Client: What is the target, and where does the binder sit on it?

The target sequence: MSDNYTAPIAVLGNRTTHGGKIITATAGLTIDGRNVARVGDKVMCPEHGEVFITDGGAATIEGRRLARHGSTTSCGATIIVDGGGPSL

The starting nanobody: QVQLVESGGGLVQPGGSLRLSCAASGFTFSDYEMTWVRQAPGKGPEWIADIEGDNPRYRDDSTKGRFTISRDNAKNTLYLQMTSLKPEDTALYYCTAFGIILDEDLRKSLYRGPGTQVTVSS

Predicted starting complex, target first:
């Protein structure tokens, strides 16, 4: 039994708690036309510059976990998926 | 060159209101997603809201409908209307400008202002 969307998948342009923005999204799939990010994808942080996603959910593509709401970055931020844009 | 200058901060009592402004120059304002971030002493930065085009987005659990972000592209200015202010809103508030994500040359572009202090105290 899957628990859909308790931790929504992160995509290009999602913000972080530091006010950063995911600027690469390399998972090779999309959700409603938005490229999906995974661990190792880049984030631009206003405080810390270019950093990367360090944590993801259980699902992987090519050995790298998909990023999700609450995934961490190397500067200690967490990703926020629910930013008021179109829902899935 | 590029300049972001915040204003409108100050000392206010709990329950009060403030309107912050961020005046921008030196870049094409409409090509940038504008953001408010705050940082209290001893804490990490905290994203509050951004606005892409005319689409505002808010961090759900930080302001609970007390803050409204807006922009005026004709005046190259970003705003944050704050109401029902609490002591925990005390922080340095600064704006940032991120280049639009669809433009590969702009997506790494980031500008940050020096900030304006908001102090909520009796």
């Amino acid at each position: 039994m899957s628990d859909n969307y308790t931790a929504p998948i992160a995509v290009l342009g999602n913000r972080t708690t530091h006010g950063g923005k995911i600027i690469t999204a390399t998972a090779g799939l999309t959700i409603d036309g938005r490229n999906v990010a995974r661990v190792g994808d880049k984030v631009m942080c206003p405080e810390h510059g270019e950093v990367f996603i360090t944590d993801g959910g259980a699902a992987t593509i090519e050995g790298r976990r998909l990023a999700r709401h609450g995934s961490t970055t190397s500067c200690g931020a967490t990703i926020i998926v629910d930013g008021g844009g179109p829902s899935l | 060159q590029v300049q972001l200058v915040e204003s409108g901060g100050g000392l206010v009592q709990p329950g009060g209101s403030l309107r912050l402004s961020c005046a921008a120059s030196g870049f094409t304002f409409s090509d940038y997603e504008m953001t408010w971030v705050r940082q209290a002493p001893g804490k990490g930065p905290e994203w509050i809201a951004d606005i892409e085009g005319d689409n505002p987005r808010y961090r759900d659990d930080s302001t609970k409908g007390r803050f409204t972000i807006s922009r005026d592209n004709a005046k190259n200015t970003l705003y944050l209307q704050m109401t029902s202010l609490k002591p925990e809103d005390t922080a340095l508030y600064y704006c940032t400008a991120f280049g639009i994500i669809l433009d590969e040359d702009l997506r790494k572009s980031l500008y940050r202002g020096p900030g304006t202090q908001v102090t909520v105290s009796s």

Consultant: It is a PAAR domain-containing protein from Burkholderiales. Its site combines charged Arg15 and Lys21, on strands, with nonpolar surface from Leu12, Ile23, Met44 and Pro46. The nanobody meets it with both CDR loops and framework, and numbering is sequential along each chain. All structures and outcomes here are computed predictions, untested by experiment.

Client: Does Arg107Glu in the binder improve binding?

Consultant: No, predicted binding is much worse. Arg107, in CDR3, only grazes target Ile23, yet with glutamate the design has no reliable pose. That light contact hardly explains the loss, though the charge reversal may matter.

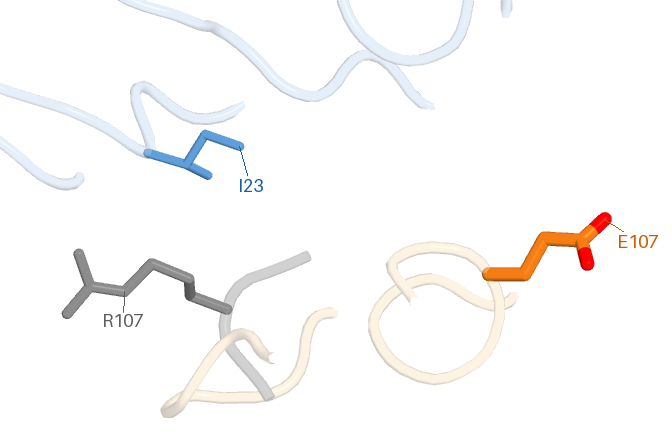
Arg107Glu laid onto the earlier pose near target Ile23, with the old side chain gray, the new orange and the target blue. In every panel, a dashed line is a polar contact in that particular model; the text goes by what most predictions agree on, which may be fewer bonds.

Client: My colleague thinks Ile101Pro binds more poorly than the reference, our best design so far. Is that true?

Consultant: Yes, the prediction agrees. Ile101 in CDR3 rests against target Leu12, Lys21 and Ile23, and with proline the binder cannot be placed confidently. Proline probably sacrifices that packing or bends the loop unfavorably.

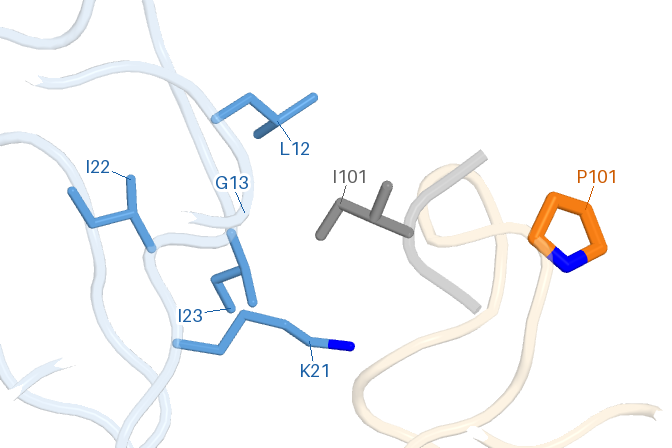
Ile101Pro laid onto the earlier pose, near target Leu12, Lys21 and Ile23.

Client: Does Lys108Pro weaken or strengthen the grip?

Consultant: It greatly weakens the predicted grip. Lys108 in CDR3 lies against target Ile23, while the proline design finds no dependable pose. Proline restricts the backbone, which this particular design seems unable to accommodate. The start remains the reference.

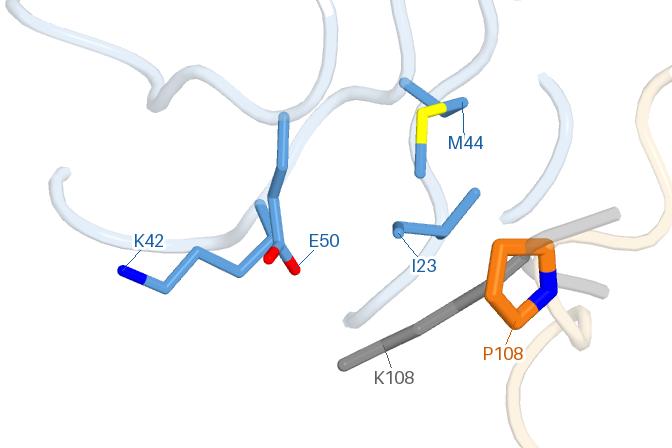
Lys108Pro with target Ile23, Lys42, Met44 and Glu50.

Client: Your verdict on Leu110Phe: tighter, looser or the same?

Consultant: Tighter, as modelled, and it becomes the reference. Both side chains at this CDR3 position meet target Met44 and Pro46, but the pose shifts. Binder Tyr94 gains contact with target Pro46, while binder Arg59 leaves target Thr17 and binder Phe98 leaves target Arg15 and Pro46. The broad ring plausibly covers the nonpolar patch better, although the shift may contribute too.

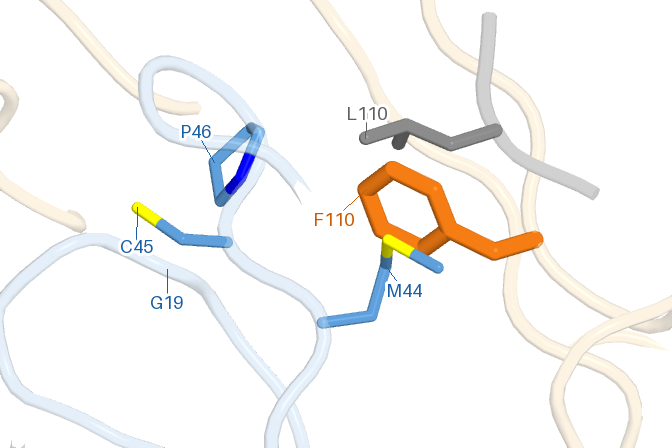
Leu110Phe with target Gly19, Met44, Cys45 and Pro46.

Client: Does Phe110Tyr improve binding?

Consultant: No, it makes predicted binding worse, so Phe110 stays. Tyrosine sits on the same target Met44 and Pro46, so the contacts leave the difference unexplained. Its hydroxyl may be costly to place against a nonpolar surface.

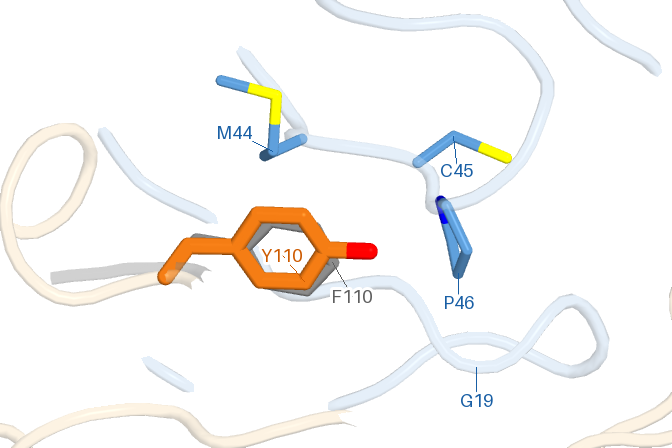
Phe110Tyr with target Gly19, Met44, Cys45 and Pro46.

Client: Is my colleague right that Arg59Phe binds more poorly than the reference?

Consultant: Yes, far more poorly in the prediction. Arg59 in CDR2 has no lasting target contact in the reference, yet phenylalanine leaves the pose uncertain. Contacts do not account for this; the effect may lie within the nanobody itself.

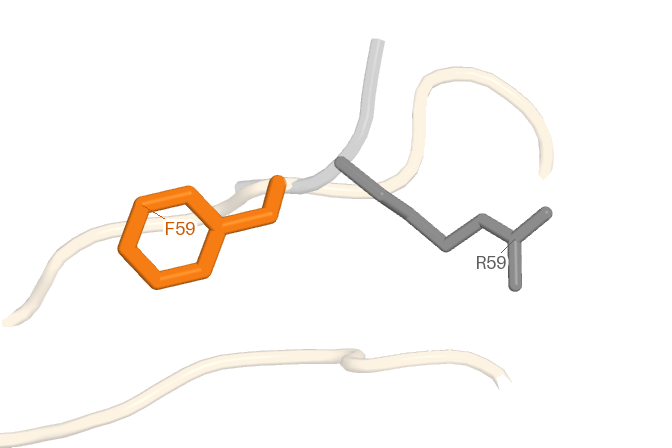
Arg59Phe, with no target residue close enough to draw.

Client: Would Glu33Tyr weaken or strengthen the hold?

Consultant: It sharply weakens the computed hold. Glu33 in CDR1 forms a salt bridge with target Lys21, and the tyrosine design has no convincing pose. A bulky neutral ring cannot replace that charge pairing, which is the likely cause.

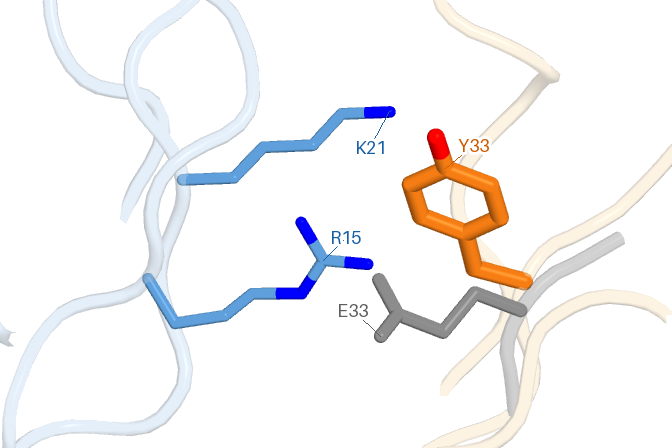
Glu33Tyr with target Arg15 and Lys21.

Client: Leu102Glu: tighter, looser or the same?

Consultant: About the same by prediction, so the reference stands. Leu102 in CDR3 only brushes target Gly33 and Arg34, and glutamate makes no consistent contact. There appears to be little to lose here.

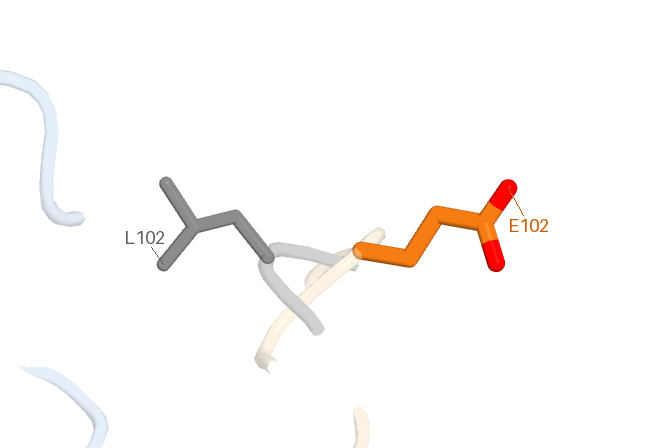
Leu102Glu, with the old binder laid onto the new pose and no target residue near enough to draw.

Client: Does Arg107Asn improve binding?

Consultant: No, binding is predicted to worsen. In the current reference, Arg107 lies against target Ile23 and Glu50 and forms a salt bridge with the latter. Asparagine keeps neither contact, presumably because it lacks both the reach and the charge.

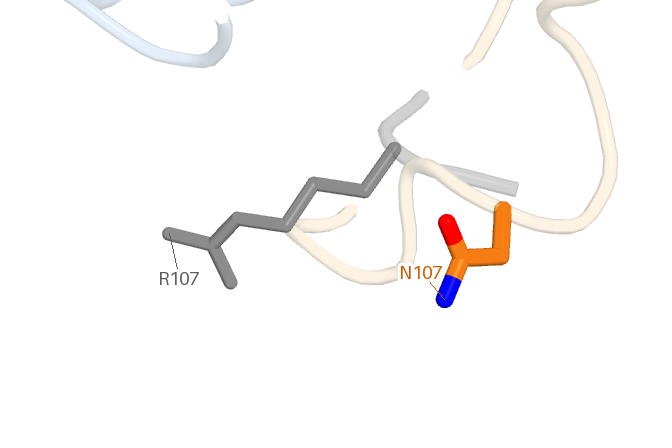
Arg107Asn, with the old binder laid onto the new pose and no target residue near enough to draw.

Client: My colleague expects Asp103Glu to bind more poorly. Do you agree?

Consultant: No, predicted binding is comparable, and the mutation is not kept. Asp103 in CDR3 has no stable target contact, and the longer glutamate just reaches target Leu12. Keeping the charge and adding a glancing touch apparently changes little.

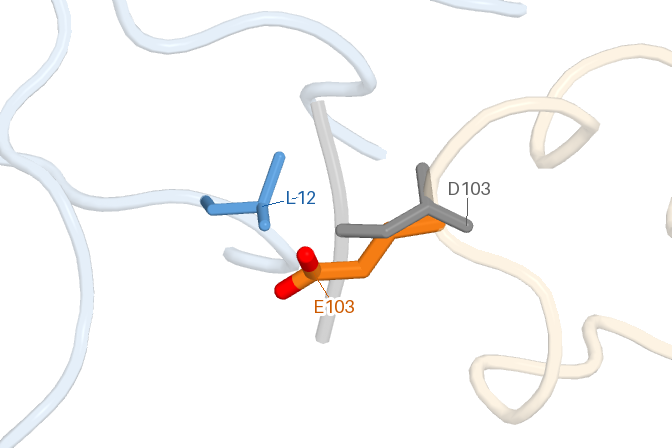
Asp103Glu near target Leu12, with the old binder laid onto the new pose.

Client: Does Arg57Leu weaken or strengthen the grip?

Consultant: It weakens the modelled grip. Arg57 in CDR2 sits near the like charge of target Arg15 but also forms a salt bridge with target Asp82. Leucine merely skims Asp82, while binder Arg59 regains target Thr17. Losing the bridge seems to outweigh any relief from repulsion.

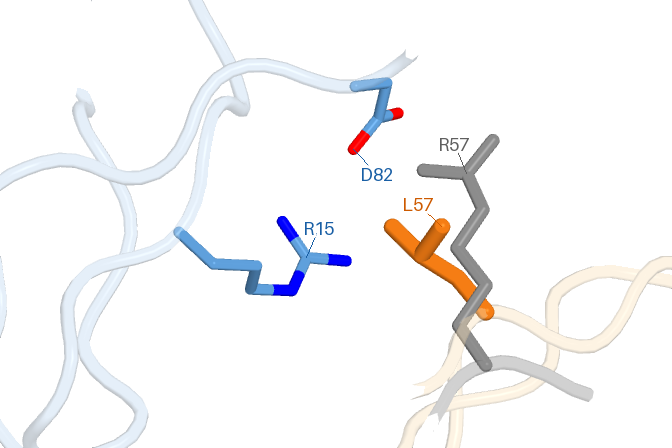
Arg57Leu with target Arg15 and Asp82.

Client: And Lys108Pro on the current reference: tighter, looser or the same?

Consultant: Much tighter in the prediction, making this the new reference. Lys108 has no persistent target contact here, whereas proline nestles against target Leu12 and Ile23. Binder Asp50 gains a salt bridge to target Lys21, binder Phe98 meets target Gly13, and binder Arg107 meets target Thr24, although binder Pro45 loses target His48.

The same mutation does great harm in the starting design, and the backgrounds differ only by Leu110Phe. The shifted pose plausibly lets the rigid, nonpolar proline ring fit this hydrophobic patch.

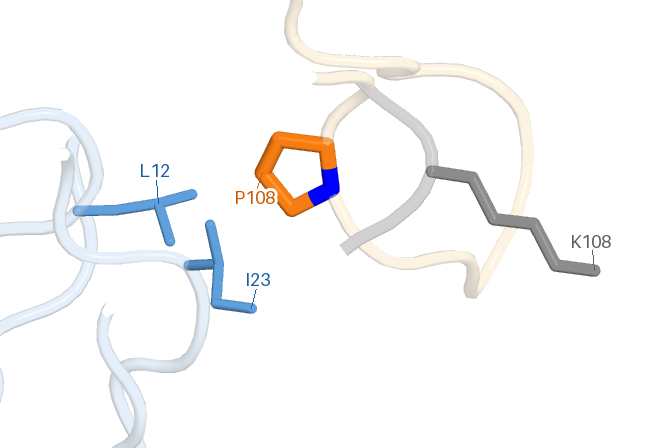
Lys108Pro near target Leu12 and Ile23, with the old binder laid onto the new pose.

Client: Does Asp50Trp improve binding?

Consultant: No, predicted binding is far worse. Asp50 in CDR2 lies against target Arg15 and forms salt bridges with it and Lys21. With tryptophan, no trustworthy pose emerges. It removes the complementary charge and probably crowds these basic side chains.

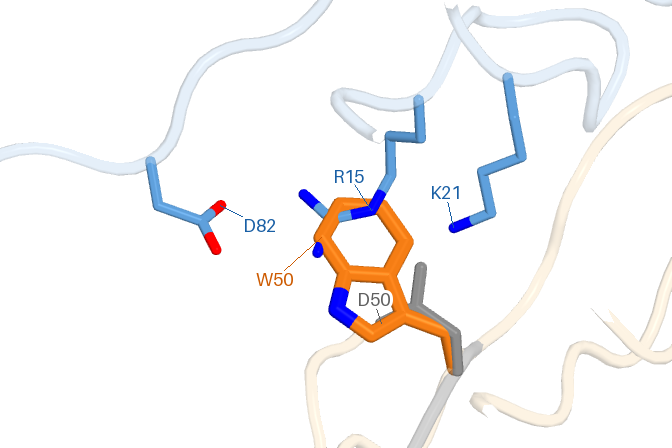
Asp50Trp laid onto the earlier pose, near target Arg15, Lys21 and Asp82.

Client: Does Thr96Arg bind more poorly, as my colleague suspects?

Consultant: Yes, much more poorly, as computed. Thr96, at the base of CDR3, lightly touches target Pro46, and the arginine design has no settled pose. There may be no room for a long, charged side chain.

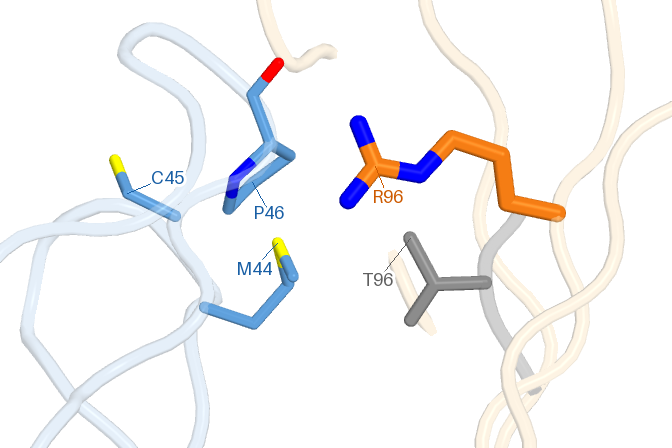
Thr96Arg with target Met44, Cys45 and Pro46.

Client: Would Arg107Pro weaken or strengthen the hold?

Consultant: It weakens the predicted hold. Arg107 rests on target Ile23 and Thr24 and pairs with target Glu50, while proline maintains no target contact. As with asparagine, the loss suggests that length and positive charge are useful here.

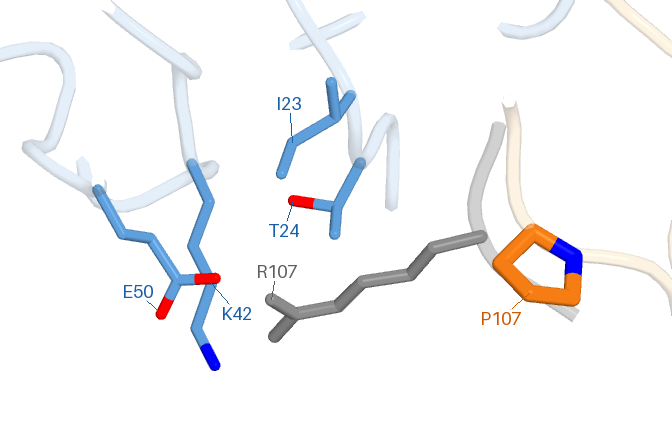
Arg107Pro with target Ile23, Thr24, Lys42 and Glu50.

Client: Your verdict on Pro108Glu: tighter, looser or the same?

Consultant: Much looser, by prediction. Glutamate gives up proline's packing against target Leu12 and Ile23, and binder Arg107 loses target Thr24. New contacts from binder Pro45 to target His48 and binder Leu106 to target Ile23 do not compensate. A flexible, charged residue seems poorly suited to this patch.

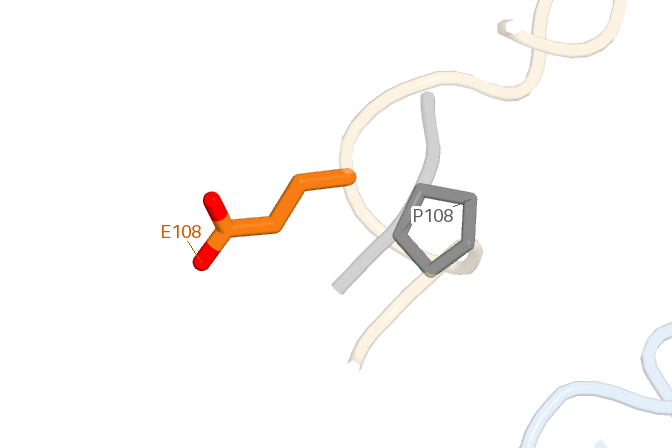
Pro108Glu, with the old binder laid onto the new pose and no target residue near enough to draw.

Client: Does Thr96Tyr improve binding?

Consultant: No, it makes predicted binding far worse. Threonine's faint contact with target Pro46 gives way to an uncertain pose. Since arginine and tyrosine both fare badly despite their different chemistry, size is the likely problem.

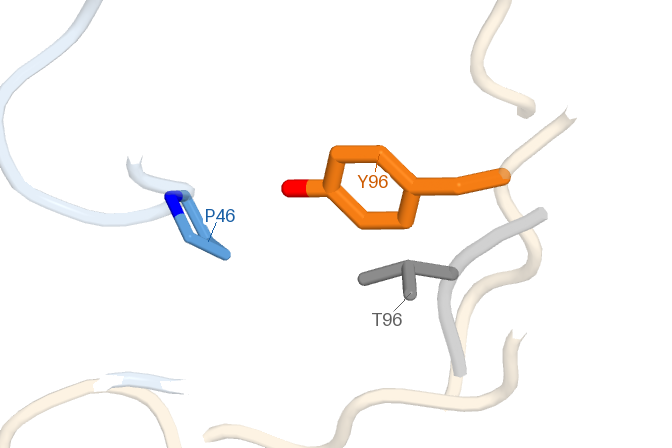
Thr96Tyr with target Pro46.

Client: Which design is best overall?

Consultant: The one carrying Leu110Phe and Lys108Pro. It is predicted to bind far better than the start, with a confidently modelled interface.

Its sequence: QVQLVESGGGLVQPGGSLRLSCAASGFTFSDYEMTWVRQAPGKGPEWIADIEGDNPRYRDDSTKGRFTISRDNAKNTLYLQMTSLKPEDTALYYCTAFGIILDEDLRPSFYRGPGTQVTVSS

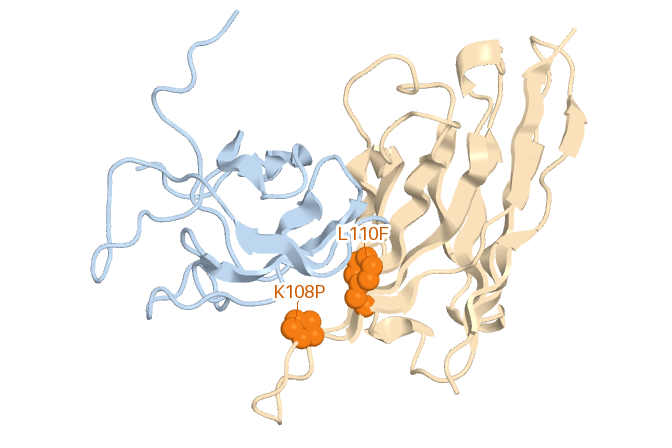
The whole final complex, with the target pale blue, the binder pale orange and the side chains that differ from the start as orange spheres.

Client: What does this target want from a binder?

Consultant: The predictions favor nonpolar rings from CDR3: Phe110 on target Met44 and Pro46 and, with that phenylalanine present, Pro108 on target Leu12 and Ile23. They also favor complementary charges: acidic binder Glu33 and Asp50 at the target's Arg15 and Lys21 patch, binder Arg57 at target Asp82, and binder Arg107 at target Glu50. Framework Trp47 and Arg112 hydrogen-bond to the backbone of target Thr17 and Pro46 respectively, although no mutation tests them.

The predictions argue against breaking those salt bridges, and against giving the binder a bulky residue at 96, proline at 101, glutamate at 108, a ring hydroxyl at 110 or phenylalanine at 59. Binder positions 102 and 103 tolerate glutamate without gain. Above all, they favor Phe110 and Pro108 together, with the surrounding charge pairs intact.